# Reshaping a nanobody interface against a transcriptional regulator

The target is a transcriptional regulator, or possibly one domain of it: MTSPAPLPSRLIGVTDRIPPSLSLLRGPSQGAVRLPLRLAWSGLTEFDVADARQRLTLYRTLMDCGQLDDIVRYVNAALFRRDWPRIRRLTARRVVAVWERRLPELTA

The starting nanobody, numbered sequentially rather than by an antibody scheme: QLQLVESGGGLVQAGGSLRLSCTASGSFLSSGWFRQGPGKEREFVAYILRRRGTTYYADSVKGRFTISRDNAKNTLYLQMNSLKSEDTAVYYCAAESYALLVELVWGKGTRVTVSS

Every structure and outcome below is a computational prediction, and none has been measured.

## 1. R51->K

The first mutant trades one positive side chain for another at binder position 51, where arginine only grazes the target's D16. It scores level with the starting design, which remains the incumbent. Lysine finds no lasting partner on the target, suggesting that the arginine's glancing contact contributes little.

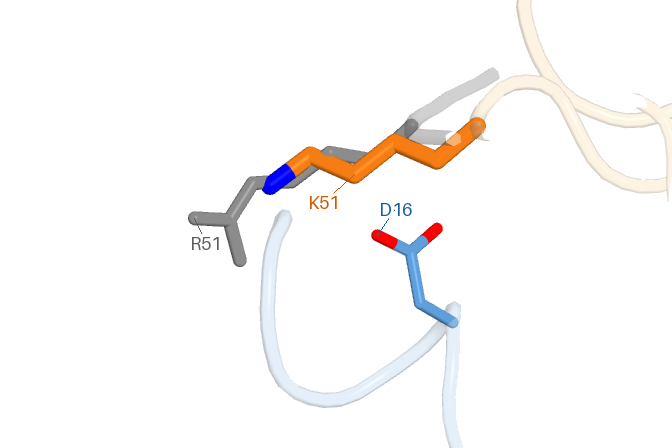
R51->K beside target D16, with the old side chain in gray, the new one in orange and the target in blue. Throughout, dashed lines are the polar contacts of just the one model drawn; only those that persist from model to model count as bonds in the text.

## 2. Y56->E

Binder Y56 rests against target L24, L68, D69 and V72 and hydrogen-bonds to D69. With glutamate in its place, the modelled interface deteriorates sharply, so tyrosine stays. The prediction no longer settles on a reliable placement for the nanobody. A likely cause is that the substitution removes a ring from a largely hydrophobic patch while bringing a negative charge toward an aspartate.

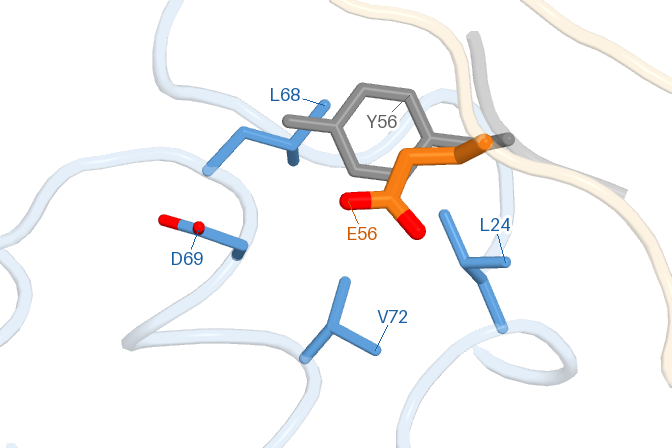
Y56->E with target residues L24, L68, D69 and V72.

## 3. L49->Q

Polar glutamine replaces binder L49, which leans on target L68. The mutant scores about the same as the incumbent and is not kept. Glutamine still touches L68 and adds a hydrogen bond to the backbone of target D16, while binder R51 gains a salt bridge to that aspartate. Binder V102, however, loses its packing against target R102, so gains and losses may cancel.

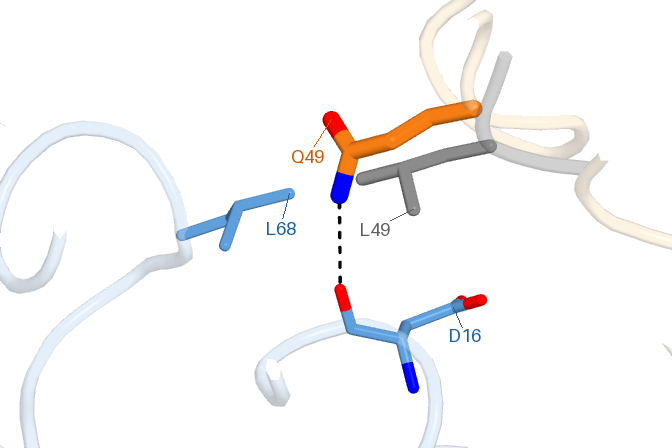
L49->Q with target residues D16 and L68.

## 4. Y98->F

This substitution removes the hydroxyl from binder Y98, which lies against target L7. The result is a tie in silico, and the incumbent stands. Phenylalanine only skims target P6 and L7. Since loosening this contact costs nothing evident, it is probably a minor part of the interface.

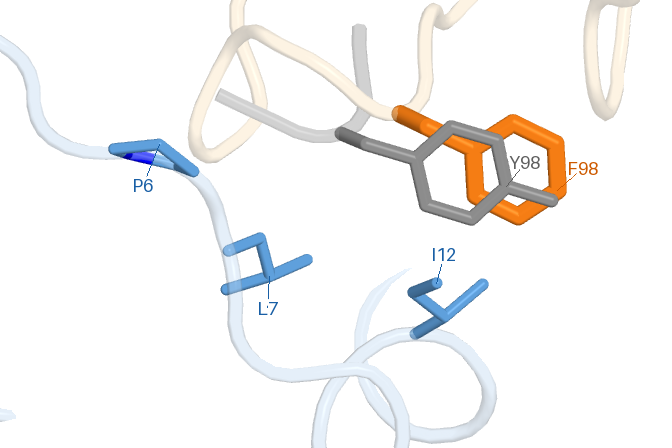
Y98->F with target residues P6, L7 and I12.

## 5. L104->F

Binder L104 has no consistent contact with the target, and here it becomes phenylalanine. The mutant scores far above the incumbent and takes its place. The new ring reaches both P20 and R102 on the target. Aromatic faces sit well against proline rings and arginine side chains, so phenylalanine plausibly fills a space that leucine leaves open.

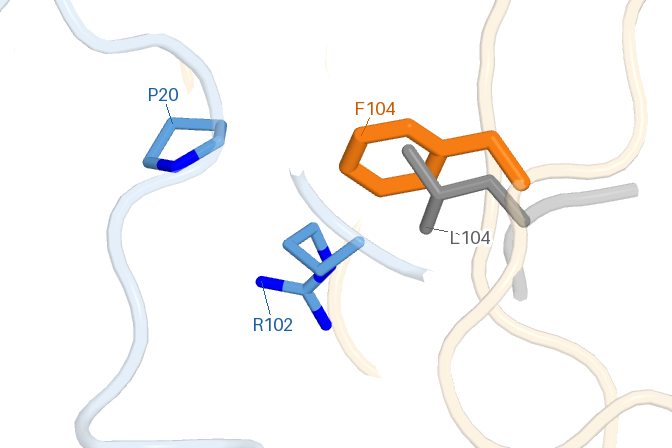
L104->F with target residues P20 and R102.

## 6. L49->K/V102->L

Two binder residues change together. L49 touches target L68, while V102 nestles against target V98, R101 and R102 and makes a backbone hydrogen bond to R102. The pair underperforms badly in silico and is dropped.

K49 still meets L68, but L102 retains only V98 and R101. Hydrogen bonds from binder S30 to target D16 and from binder Y57 to target R26 also disappear, although binder R50 gains a salt bridge to D16. A charge beside a hydrophobic residue could be responsible, as could extra bulk at position 102; this mutant cannot separate them.

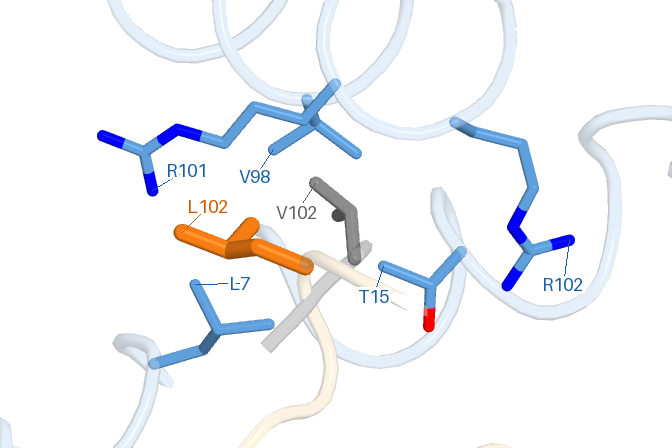
V102->L with target residues L7, T15, V98, R101 and R102.

## 7. Y56->Q/F104->W

Glutamine replaces binder Y56 over target L24, L68, D69 and V72, and tryptophan replaces binder F104 beside target P20 and R102. The modelled interface deteriorates greatly, and neither substitution is retained.

Q56 keeps L24 and the hydrogen bond to D69 but gives up the remaining packing. W104 has the same partners as phenylalanine. Among other shifts, binder F34 loses target P20 and binder Y47 gains a hydrogen bond to target R102. The missing ring at 56 is a reasonable suspect, though crowding by tryptophan may contribute.

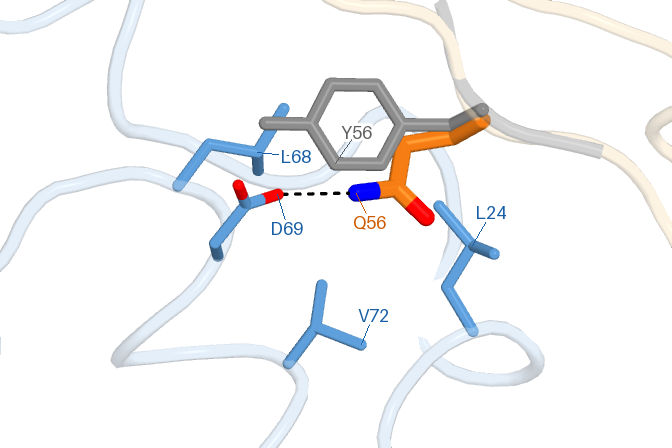
Y56->Q with target residues L24, L68, D69 and V72.

## 8. Y98->F/A99->E

In the incumbent's model, binder Y98 touches target A5, and binder A99 has no regular partner. Changing them to phenylalanine and glutamate makes no appreciable difference in silico, so both originals stay. F98 brushes target I12, and E99 remains unengaged. This stretch of the loop seems tolerant because it has so little hold on the target.

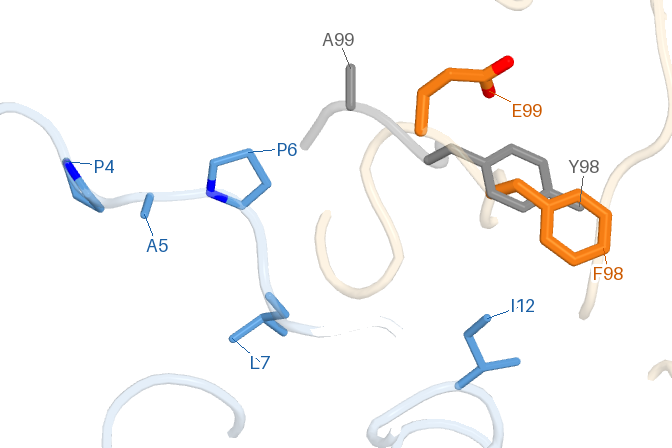
Y98->F/A99->E with target residues P4, A5, P6, L7 and I12.

## 9. F104->E

Glutamate takes the place of binder F104, whose ring contacts target P20 and R102. This mutant scores far below the incumbent and is set aside. No dependable arrangement of the complex emerges. Although glutamate could in principle pair with R102, the site appears to need a broad nonpolar surface more than a complementary charge.

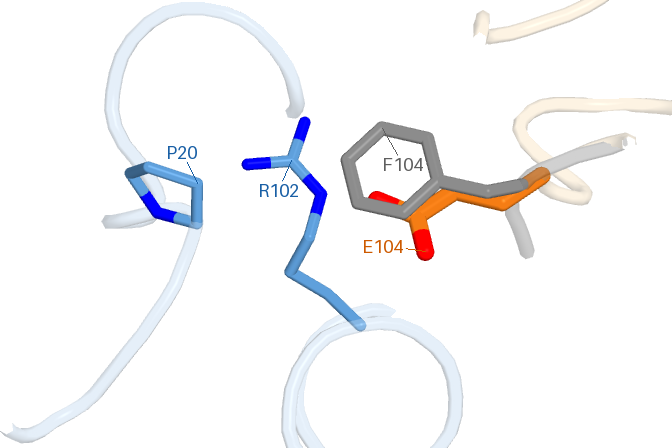
F104->E with target residues P20 and R102.

## 10. S30->N/T54->R

Binder S30, which hydrogen-bonds to target D16, becomes asparagine, and binder T54, just within reach of target D69, becomes arginine. The modelled interface improves greatly, making this the new incumbent, with F104 carried along.

N30 preserves the bond to D16, and R54 forms a salt bridge with D69. Binder Y47 gains a hydrogen bond to target R102, and binder E96 no longer sits close to the like charge of D16, though binder Y57 loses its backbone hydrogen bond to target R26. The new salt bridge is an appealing explanation, but neither substitution is tested alone.

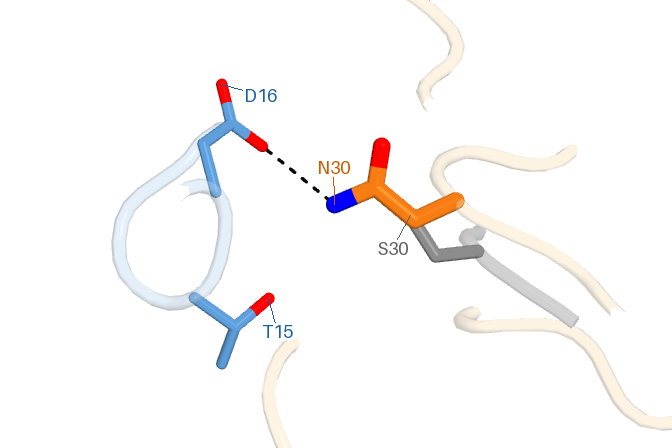
S30->N with target residues T15 and D16.

## 11. L100->E/F104->V

This mutant puts glutamate at binder L100, in faint contact with target R101, and valine at binder F104, which lies against target P20 and R102. It underperforms the incumbent in silico and is not adopted.

E100 forms a salt bridge with target R94, but V104 loses P20 and hardly reaches R102. Binder V102 also stops packing against R102. Shrinking position 104 probably costs more than the salt bridge returns, though the two effects are not isolated.

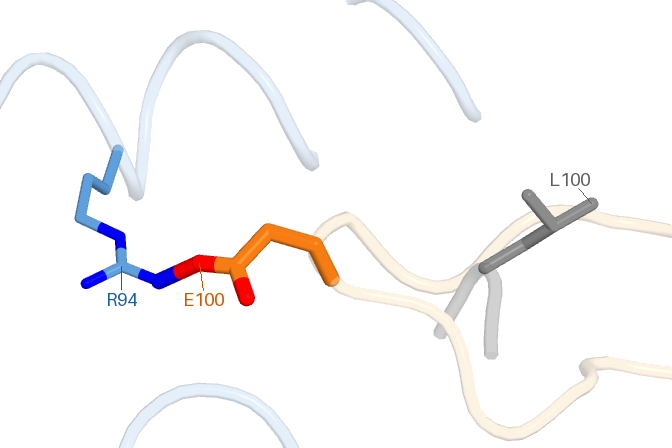
L100->E near target R94, with the old binder overlaid on the new pose.

## 12. Y56->R

Arginine now stands in for binder Y56, which covers target L24, L68 and V72 as well as its hydrogen-bond partner D69. The mutant falls far below the incumbent in silico, and tyrosine remains. R56 makes a salt bridge with D69 and touches L24, but leaves L68 and V72. Charge pairing seems a poor exchange for a ring across this patch, particularly with binder R54 already engaging D69.

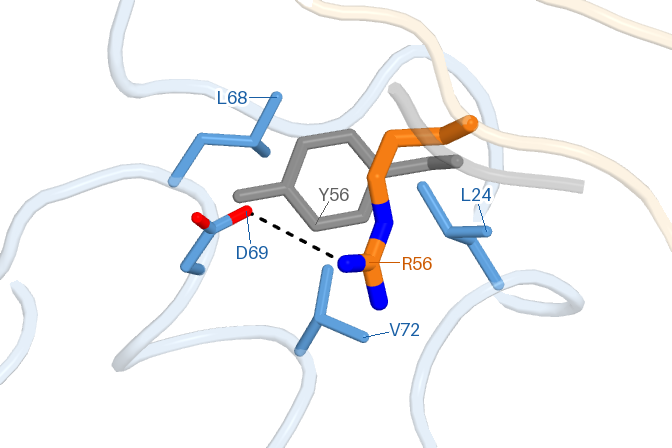
Y56->R with target residues L24, L68, D69 and V72.

## 13. Y47->N

Binder Y47 spans target P20 and L68 and hydrogen-bonds to target R102. When it is shortened to asparagine, the modelled interface deteriorates severely, and the substitution is rejected. Only the P20 contact survives. Asparagine can make hydrogen bonds, but it presumably lacks the reach to link these separate parts of the target.

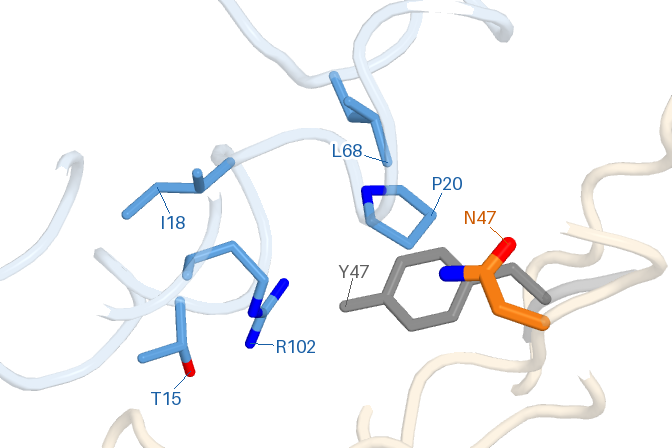
Y47->N with target residues T15, I18, P20, L68 and R102.

## 14. Y47->I

Hydrophobic isoleucine replaces the same binder tyrosine, the partner of target P20, L68 and R102. It scores below the incumbent, so Y47 stays. I47 holds only P20; in addition, binder F104 loses P20 and binder V102 loses its packing against R102. The penalty is milder than with asparagine, suggesting that nonpolar character helps but cannot replace tyrosine's length and hydroxyl.

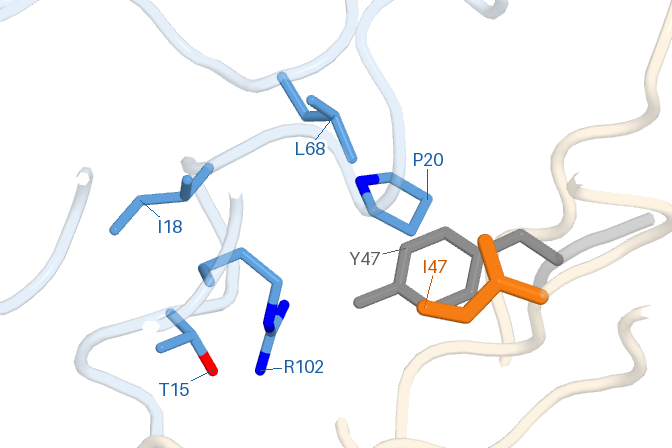
Y47->I with target residues T15, I18, P20, L68 and R102.

## 15. Y56->H

Histidine brings a smaller, more polar ring to binder position 56, where tyrosine meets target L24, L68, D69 and V72. The mutant underperforms in silico and goes no further. H56 keeps L24, L68 and the hydrogen bond to D69, but no longer lies snugly against D69 or V72. This partial imitation of tyrosine may explain why it costs less than glutamate or arginine.

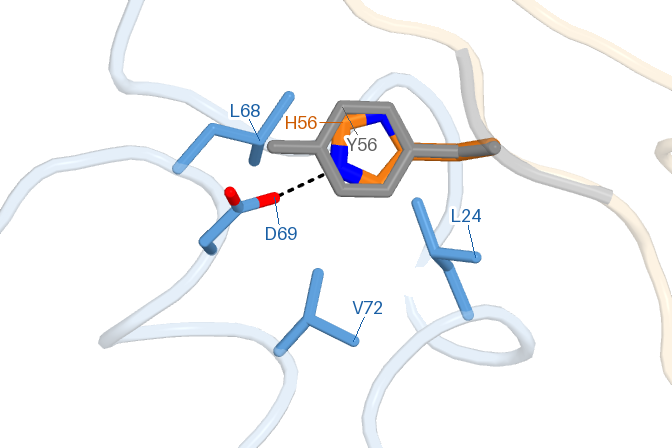
Y56->H with target residues L24, L68, D69 and V72.

## 16. L100->V

Binder L100, which lightly brushes target R101, is trimmed to valine. The mutant scores on a par with the incumbent, and leucine is retained. Valine makes the same marginal contact, so the difference in size probably matters little here.

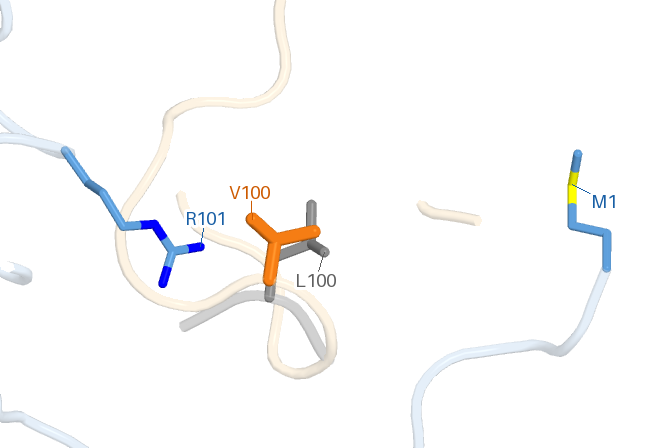
L100->V with target residues M1 and R101.

## 17. Y56->A/E96->Y

Alanine replaces binder Y56 on target L24, L68, D69 and V72. Tyrosine replaces binder E96, which hydrogen-bonds to target T15 and forms a salt bridge with target R102. The modelled interface deteriorates, leaving the incumbent in place.

The nanobody docks differently, with A56 against target L37 and Y96 against target W41 and D64, hydrogen-bonding to the latter. Removing two anchors together may undo the original arrangement, and the new contacts say little about either substitution at the original site.

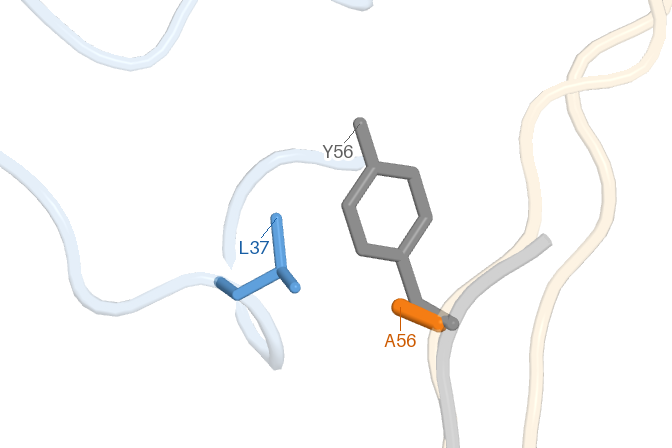
Y56->A near target L37, with the old binder overlaid on the new pose.

## 18. V102->G

Glycine removes the side chain of binder V102, which sits against target T15, V98, R101 and R102. The mutant outperforms the incumbent in silico and replaces it.

G102 makes a backbone hydrogen bond to R102, and its neighbors gain packing: binder E96 with target T15, binder L100 with target R101, and binder L101 with target V98. In exchange, binder Y56 loses target V72, and binder E103 loses its salt bridge to R101. Glycine's small size and flexibility may let the surrounding loop settle more closely.

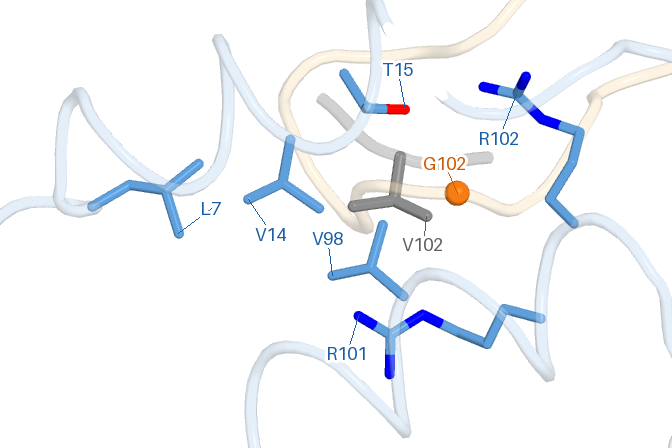
V102->G with target residues L7, V14, T15, V98, R101 and R102.

## What this target wants from a binder

The best design overall carries S30->N/T54->R/V102->G/L104->F. It scores far above the starting nanobody, and its interface is predicted with confidence.

Its sequence: QLQLVESGGGLVQAGGSLRLSCTASGSFLNSGWFRQGPGKEREFVAYILRRRGRTYYADSVKGRFTISRDNAKNTLYLQMNSLKSEDTAVYYCAAESYALLGEFVWGKGTRVTVSS

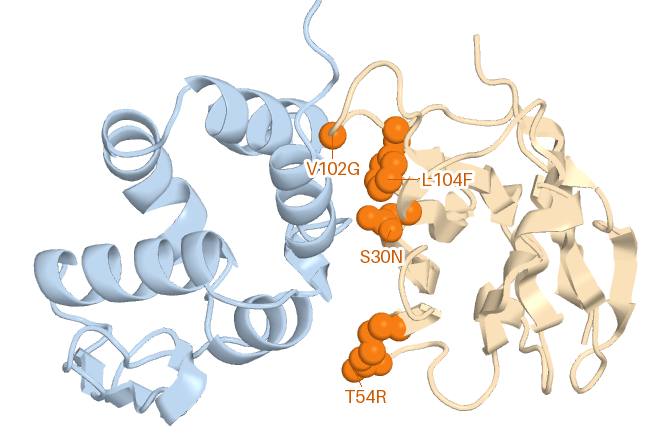
The final complex, with the target in pale blue, the binder in pale orange and side chains that differ from the start as orange spheres.

The predictions favor three aromatic anchors on the binder. Y56 covers target L24 and L68 while hydrogen-bonding to D69, Y47 links target P20, L68 and R102, and F104 lies against target P20 and R102. Binder F34 and F44 add packing around P20, though neither is varied here.

Around these rings, the favored model pairs binder N30 with target D16 and binder R54 with target D69, two substitutions supported only as a pair. The acidic binder residues D59 and E96 meet target R26 and R102, respectively. Glycine is preferred at binder position 102, apparently leaving the packing to its neighbors, while positions 51 and 98 to 100 show some tolerance for change.

The predictions argue against smaller or charged replacements for the aromatic anchors, even when a salt bridge is on offer. Lysine at binder position 49 combined with leucine at 102 is also best avoided. Predicted binding is best served by keeping the three rings seated and placing complementary charges around them.